The target was acylphosphatase, a small enzyme that hydrolyses acyl phosphates.

Target sequence, possibly one domain of the protein: MVRVRAHVFFHGRVQGVFFRDFVRRRARLLGVTGWIRNLPDGRVEAVMEGERERIQELISMAVHEHPYARVTKVDVEWSEATGEFDGFSIVG

The site combined a loop running from Gln15 to Phe18, the helix that followed it (Phe19, Arg20, Asp21, Arg24, Arg25 and Arg28), Asn38 on a strand, and Pro67 and Tyr68 in another loop. The binder was a nanobody, numbered here sequentially along its chain rather than by an antibody scheme.

Starting nanobody: QLQLVESGGGLVQAGGSLRLSCTASGSMGFAGWFRQGPGKEREFVAVIDSDGSRTYYVDSVKGRFTISRDNAKNTLYLQMNSLKSEDTAVYYCAASGAGVDKPEYWGKGTRVTVSS

Folding the sequences together gives this model.
């Protein structure tokens, strides 16, 4: 199975609502590695590595299944996985 | 830095009630209770917005648990009624703090054990 990388930005009401914890827990269940952090401008930034279908599922869960967050836009840039991550971490 | 201190955990018989409290060192934004049972991942229990006007509960506790807050005392509550053995867990208080990036803080947890 080919692993890919996604560089993701979540816009909207995504900070201060436990959004990063939600994403981290789902990432671990889906075998997606990488990291997630709050940005000073109100966005949430993530790097995700894994199977493309699993990363797409993770993003869909973050957009549609969080009980309180309100994602208004998602920017995704795809690239080759580096294999540098062995888990999924909140880094900021 | 927001410090959160839970209290009110303990041993209670099934069918009983328990009230958890969480006192914060300052104002809390969005806040909630999460729990982690033995060998399980931490799961969402209840959340409440900053002015208390909206609440959300996991389905398994609806009608039994009530989240509330007293912003004058910087305190978050969880009233737990009709307790079941499956409610046994460490309960964690969590809240967003003030700031540009809206950091999220967690307490150390308080243990709730429901005996049959």
């Amino acid at each position: 199975m080919v692993r890919v990388r996604a560089h993701v930005f979540f816009h909207g009401r995504v900070q201060g609502v436990f959004f990063r914890d939600f994403v981290r827990r789902r990432a671990r269940l889906l075998g997606v590695t990488g990291w997630i952090r709050n940005l000073p401008d109100g966005r949430v930034e993530a790097v995700m590595e894994g199977e493309r279908e699993r990363i797409q599922e993770l993003i869909s869960m973050a957009v549609h299944e969080h009980p309180y967050a309100r994602v208004t836009k998602v920017d995704v840039e795809w690239s080759e996985a580096t294999g540098e991550f062995d888990g999924f971490s909140i880094v900021g | 830095q927001l410090q959160l201190v839970e209290s009110g955990g303990g041993l209670v018989q099934a069918g009983g009630s328990l009230r958890l409290s969480c006192t914060a060192s300052g104002s809390m934004g969005f806040a909630g209770w999460f729990r982690q049972g033995p060998g399980k991942e931490r799961e969402f229990v209840a959340v409440i917005d900053s002015d208390g006007s909206r609440t959300y509960y996991v389905d398994s506790v609806k009608g039994r648990f009530t989240i509330s807050r007293d912003n004058a005392k910087n305190t978050l509550y969880l009233q737990m009624n009709s307790l079941k053995s499956e409610d046994t867990a460490v309960y964690y208080c969590a809240a967003s703090g003030a700031g540009v990036d809206k950091p999220e803080y967690w307490g150390k947890g308080t243990r709730v054990t429901v005996s049959s």

Each mutant was made from the best design so far, called the parent, and compared with it. All structures and outcomes came from computation, and none was measured.

## Mutant 1: F30Y and E104D

Binder Phe30, in CDR1, lay against target Val17, Phe18 and Tyr68. Binder Glu104, in CDR3, hydrogen-bonded to the backbone of target Gly16, Val17 and Phe18 and formed a salt bridge with Arg20. Under F30Y and E104D, predicted binding was worse, and the parent was kept.

The mutant could not be placed reliably on the target, so its contacts were unknown. Aspartate kept the charge but was one carbon shorter, perhaps too short to reach both the loop and the arginine. The added tyrosine hydroxyl may also have contributed.

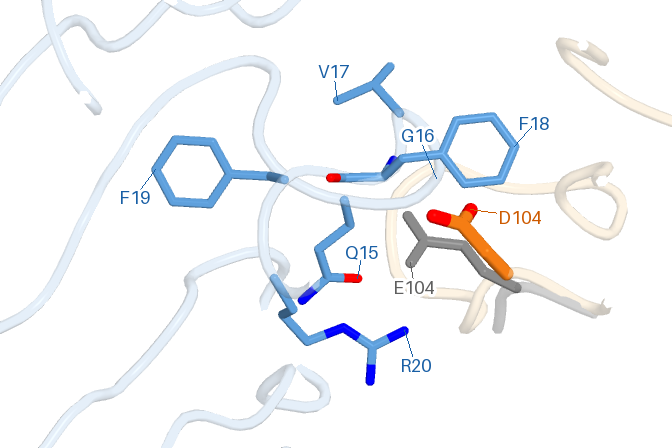
E104D is overlaid on the parent's pose beside target Gln15 to Arg20, with the old side chain gray, the new one orange and the target's residues blue. These views use one predicted model apiece and draw its polar contacts as dashes; the text counts only contacts that most of the models share.

## Mutant 2: A31F and D101N

Binder Ala31 only grazed target Phe18, while Asp101 in CDR3 had a backbone hydrogen bond with target Asn38. After A31F and D101N, the predicted affinity was much lower, and both changes were dropped.

No dependable pose emerged. A backbone bond need not depend on the side chain, so the bulky ring at position 31 was a plausible cause, although neither change was tested alone.

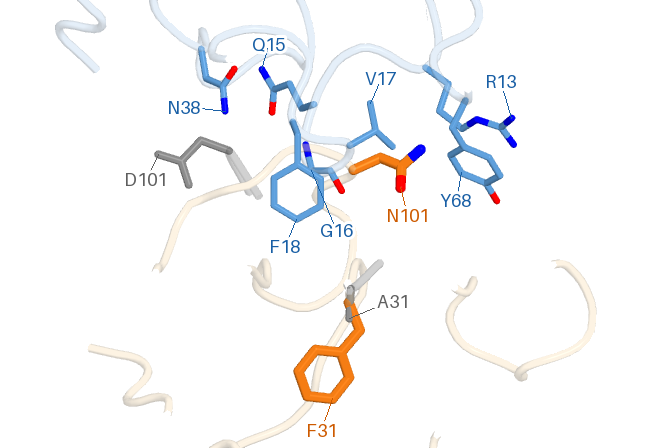
A31F and D101N are laid onto the parent's pose, with target residues including Phe18, Asn38 and Tyr68.

## Mutant 3: F30Y and E104W

These changes again replaced binder Phe30, on the hydrophobic patch of target Val17, Phe18 and Tyr68, and binder Glu104, which held the target's loop backbone and Arg20. Against the target, F30Y and E104W made for a far worse predicted binder, and the parent stayed.

The pose was unresolved. Tryptophan could neither accept the loop's hydrogen bonds nor pair with arginine. Since Mutant 1 also carried F30Y, the steeper fall suggested that a large ring suited position 104 even less than a shortened acid did.

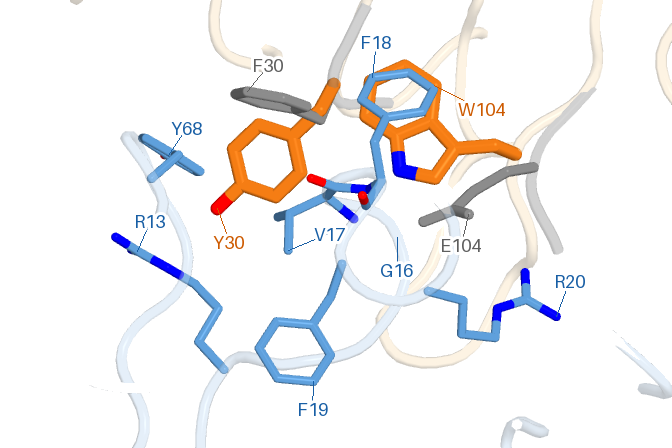
F30Y and E104W are superimposed on the parent's pose near target Gly16 to Arg20 and Tyr68.

## Mutant 4: A94K and K102N

Binder Ala94, at the base of CDR3, touched target Phe18, and binder Lys102 rested against target Gln15 and Gly16. With A94K and K102N, computed binding improved over the parent, and this mutant became the new parent.

Lys94 still touched target Phe18 and added a salt bridge to Asp21. Lysine seemed suited to both, with a hydrocarbon stem for the ring and a charged tip for the acid. Asn102 lost the contact with target Gly16 but hydrogen-bonded to Gln15.

Elsewhere, binder Glu41 gained a salt bridge to target Arg28, and binder Val47 and Arg54 met target Phe18 and Tyr68, respectively. Binder Arg42 gave up its own bridge to target Asp21 and no longer sat near the like charges of Arg24 and Arg25. Better charge pairing probably helped, but the credit could not be divided between the changes.

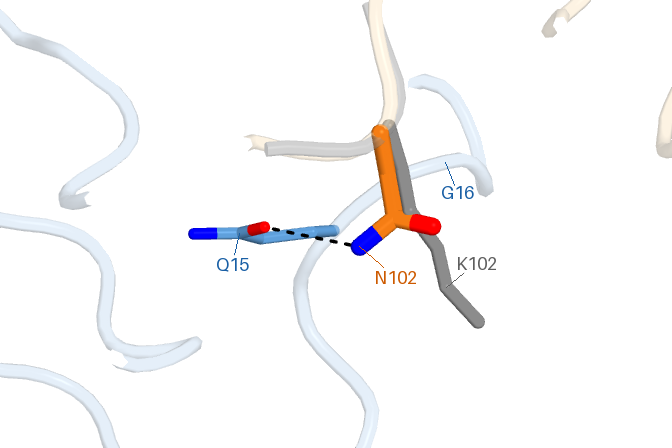
K102N is shown with target Gln15 and Gly16.

## Mutant 5: S96I

Binder Ser96, in CDR3, sat against target Gly16. Compared with the parent, S96I was predicted to bind far more weakly, and it was discarded.

This single change was enough to leave the complex without a trustworthy pose. Glycine allowed a close approach to the target's backbone, and the larger, branched isoleucine probably did not fit there.

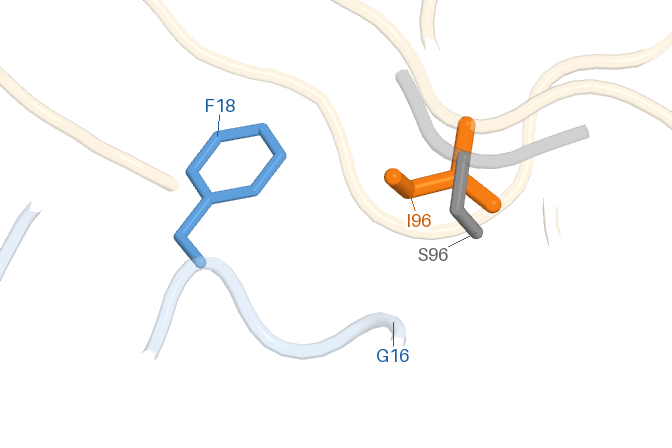
S96I is shown with target Gly16 and Phe18.

## Mutant 6: T55M and A95Y

Binder Thr55, at the end of CDR2, had a backbone hydrogen bond with target Tyr68, and binder Ala95 lightly brushed target Phe18. Under T55M and A95Y, modelled binding was far worse, so the parent remained.

The new contacts could not be established. Both side chains grew, and either might have distorted the binder near the target's aromatic rings, but the old contacts did not settle the cause.

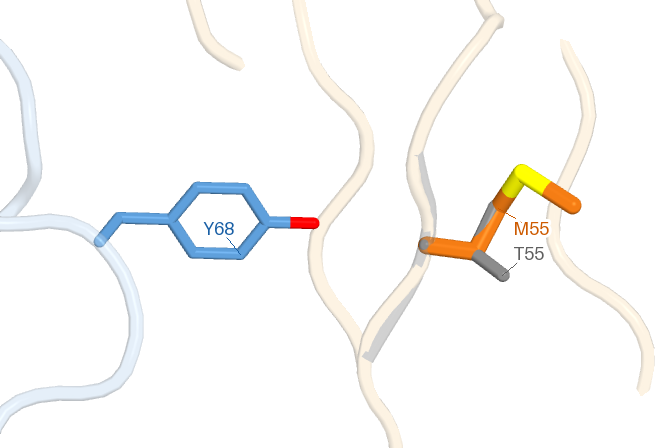
T55M is overlaid on the parent's pose beside target Tyr68.

## Mutant 7: F30Y and N102K

Binder Phe30 contacted target Val17, Phe18 and Tyr68, and binder Asn102 hydrogen-bonded to target Gln15. After F30Y and N102K, the expected affinity was much lower, and neither change was kept.

The binding geometry was uncertain. Restoring lysine may have cost the bond to target Gln15. Tyrosine at position 30 had again accompanied a loss, suggesting that its hydroxyl suited the patch poorly, though it was never tested alone.

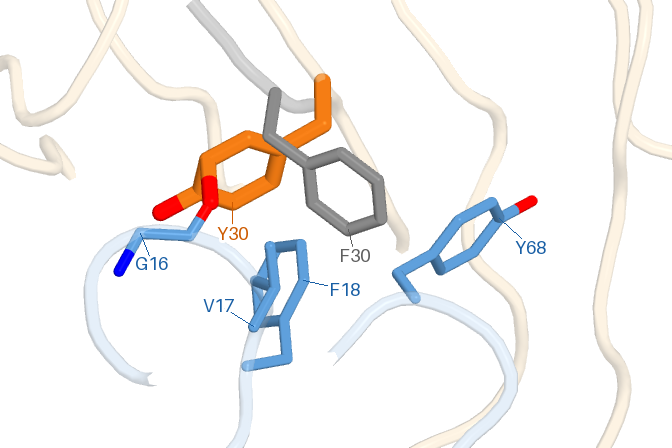
F30Y is shown with target Gly16, Val17, Phe18 and Tyr68.

## Mutant 8: F30N and R54S

Binder Phe30 covered the same hydrophobic patch. Binder Arg54, in CDR2, leaned on target Tyr68, shared a backbone hydrogen bond with it, and lay near the like charge of target Arg13. Against the target, F30N and R54S made for a far worse computed binder, and the parent stood.

No convincing pose was found. Any relief of charge repulsion by serine was apparently outweighed, perhaps by placing a polar amide against nonpolar side chains.

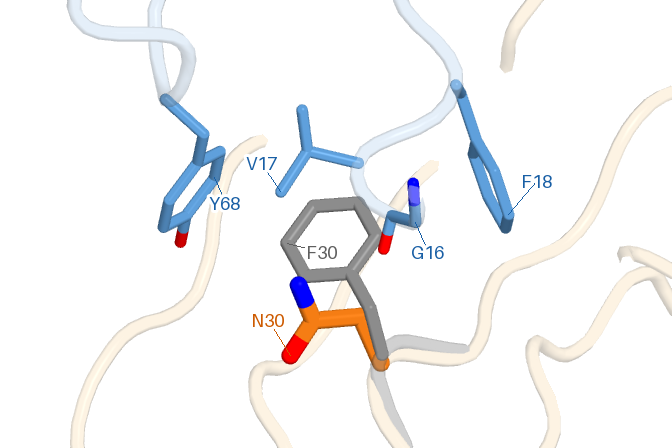
F30N is laid onto the parent's pose near target Val17, Phe18 and Tyr68.

## Mutant 9: F30E and S96I

Binder Phe30 and Ser96 met neighbouring parts of the target loop, the former at Val17 and Phe18 and the latter at Gly16. With F30E and S96I, predicted binding deteriorated sharply versus the parent, which was retained.

The mutant had no reliable placement. Burying a carboxylate on a hydrophobic patch would usually be costly, but S96I alone had already caused a large loss, so little could be inferred about glutamate.

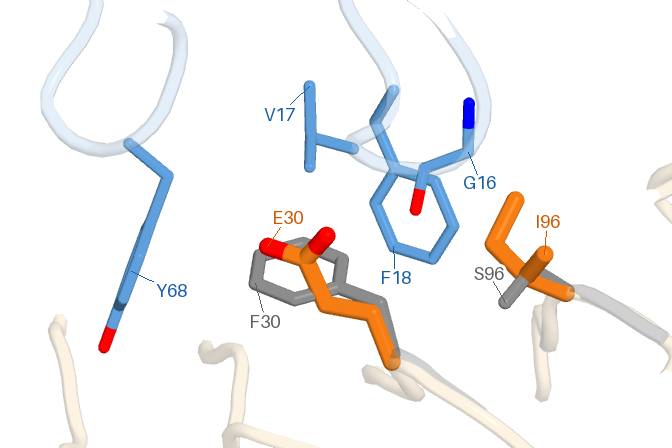
F30E and S96I are superimposed on the parent's pose with target Gly16, Val17, Phe18 and Tyr68.

## Mutant 10: K94H and N102Q

Binder Lys94 touched target Phe18 and paired with Asp21, while binder Asn102 bonded to target Gln15. Relative to the parent, K94H with N102Q was modelled as a far weaker binder and was set aside.

Its contacts remained undetermined. Histidine, shorter and mostly uncharged, probably could not maintain the salt bridge, and the longer glutamine may have misplaced its amide.

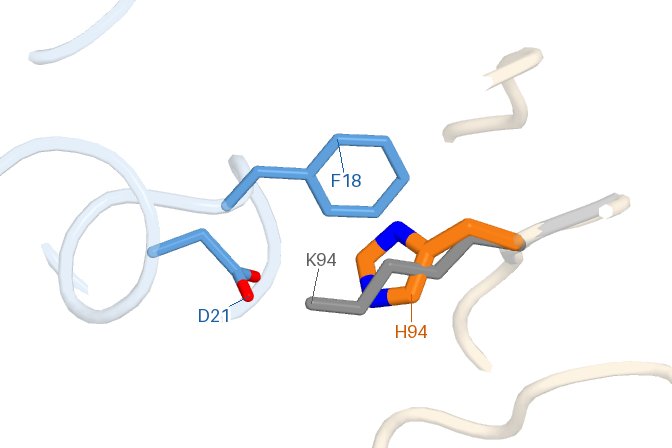
K94H is overlaid on the parent's pose beside target Phe18 and Asp21.

## Mutant 11: D49P

Binder Asp49, in CDR2, lay against target Tyr68. Under D49P, predicted binding was better, and the change was carried forward.

Pro49 kept that contact. Its nonpolar ring was probably a better neighbour for tyrosine than a carboxylate, and it may have stiffened the loop. Binder Arg54 stopped leaning on target Tyr68 but kept its backbone bond, and it was no longer near target Arg13, which may have eased repulsion.

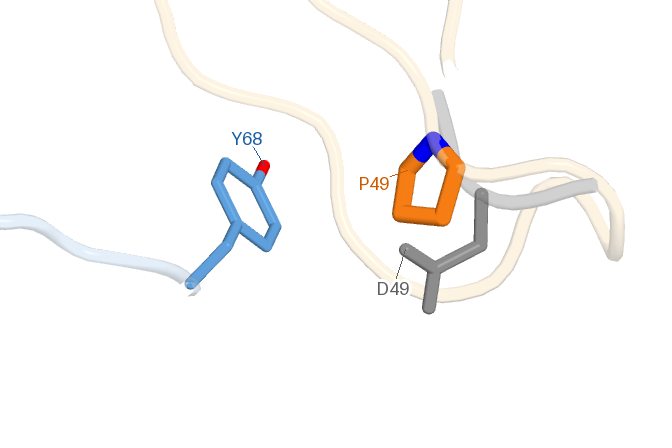
D49P is shown with target Tyr68.

## Mutant 12: S96T and N102Q

Binder Ser96 touched target Gly16, and binder Asn102 both touched and hydrogen-bonded to target Gln15. After S96T and N102Q, the computed affinity was much lower, and the parent was kept.

Thr96 still met target Gly16, but Gln102 had no lasting contact. Binder Val100 lost its contact with target Pro40, binder Asp101 its bond to target Asn38, and binder Glu104 its bond to the backbone of target Phe18. An extra carbon at one or both positions apparently shifted CDR3, a reminder that conservative changes could still disturb a close fit.

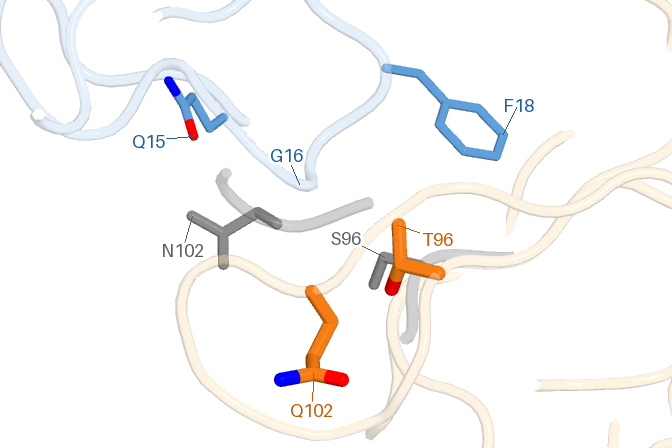
S96T and N102Q are shown with target Gln15, Gly16 and Phe18.

## Mutant 13: P49I and R54V

Binder Pro49 rested on target Tyr68, with which binder Arg54 shared a backbone hydrogen bond. Against the target, P49I and R54V made for a far worse predicted binder, and both were dropped.

No pose could be trusted. The branched replacements may have reshaped CDR2, which would mean that hydrophobicity alone was not enough beside this tyrosine.

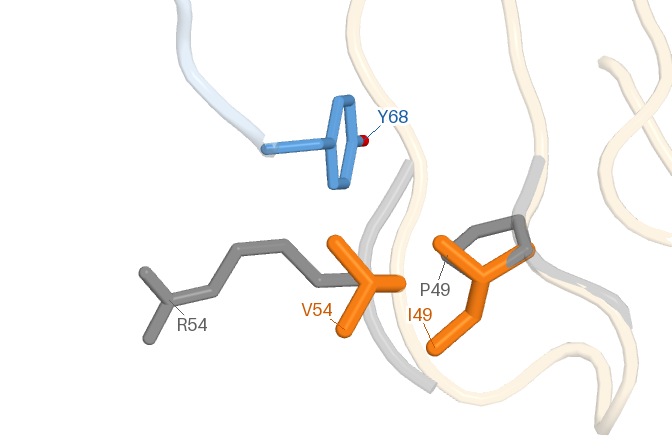
P49I and R54V are laid onto the parent's pose beside target Tyr68.

## Mutant 14: K94A and N102S

Binder Lys94 spanned target Phe18 and Asp21, and binder Asn102 engaged target Gln15. With K94A and N102S, modelled binding deteriorated greatly versus the parent, which stayed in place.

The complex was poorly defined. Alanine could not form the salt bridge, and serine may have been too short to reach target Gln15. Either loss could have mattered.

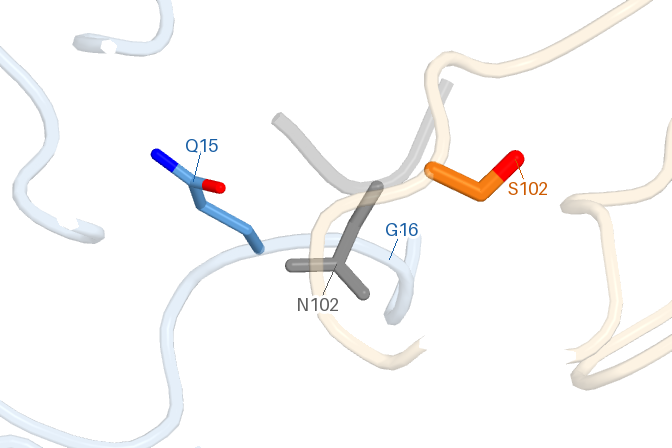
N102S is superimposed on the parent's pose near target Gln15 and Gly16.

## Mutant 15: G32W and S96Y

Binder Gly32 made only glancing contact with target Phe18, and binder Ser96 adjoined target Gly16. Compared with the parent, G32W with S96Y was predicted to bind far more weakly and was not kept.

No credible arrangement emerged. The large rings probably crowded the space occupied by the target loop, in keeping with the losses that accompanied isoleucine and threonine at position 96.

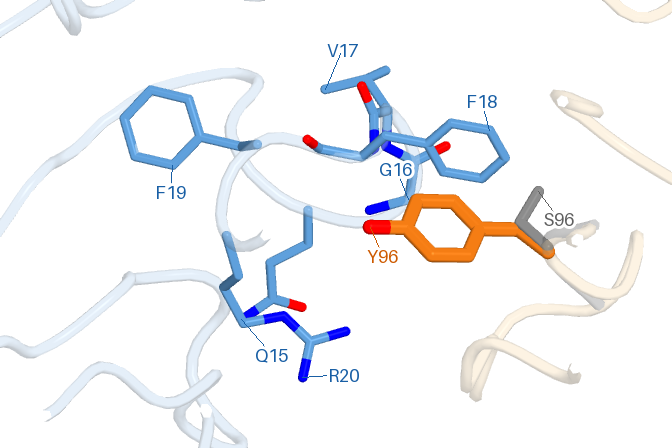
S96Y is overlaid on the parent's pose beside target Gln15 to Arg20.

## Mutant 16: F30V and P103D

Binder Phe30 lay against target Val17, Phe18 and Tyr68, whereas Pro103 in CDR3 had no persistent target contact. Under F30V and P103D, predicted binding was far better, and both changes were kept.

Val30 touched the same target residues, and Asp103 likewise lacked a regular partner. Binder Ser96 gained a hydrogen bond to the backbone of target Gly16, as did the backbone of binder Asn102. Meanwhile, binder Val100 and Asp101 released target Pro40 and Asn38, and binder Glu41 lost its packing against target Arg28 but kept the salt bridge.

The smaller valine may have let the target loop settle closer, or removing proline may have freed CDR3 to adjust. Neither change was isolated.

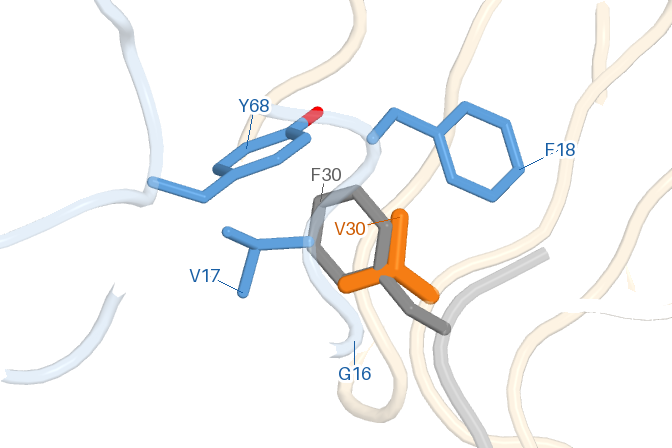
F30V is shown with target Gly16, Val17, Phe18 and Tyr68.

## The resulting design

Mutant 16 was the best overall. It carried F30V, D49P, A94K, K102N and P103D, had a confidently modelled interface, and was predicted to bind far better than the starting nanobody.

Final sequence: QLQLVESGGGLVQAGGSLRLSCTASGSMGVAGWFRQGPGKEREFVAVIPSDGSRTYYVDSVKGRFTISRDNAKNTLYLQMNSLKSEDTAVYYCKASGAGVDNDEYWGKGTRVTVSS

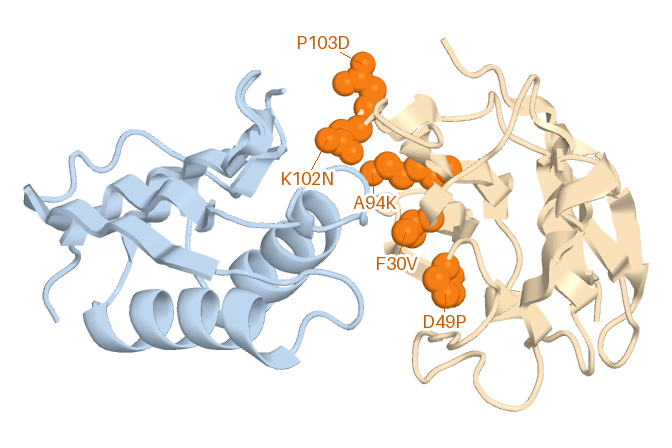
The whole final complex is shown with the target pale blue, the binder pale orange and the side chains that differ from the start as orange spheres.

## What the target wanted

The predictions favored a close polar fit to the target's Gln15 to Phe18 loop. Binder Glu104 supplied a long acidic side chain for that backbone and for target Arg20, binder Ser96 a small polar one for Gly16, and binder Asn102 a short amide beside Gln15.

Around target Phe18 and Tyr68, they favored nonpolar surfaces: a compact Val30 and a rigid Pro49 on the binder, supported by its unchanged Phe34, Val47 and Tyr56. Along the helix they favored complementary charges, with binder Lys94 facing target Asp21 and binder Glu41 facing target Arg24 and Arg28.

The clearest thing to avoid was added bulk at binder position 96. On the less certain evidence of paired changes, the predictions also disfavored large rings at 31, 32 and 95, tyrosine or polar residues at 30, and replacement of Lys94, Asn102 or Glu104.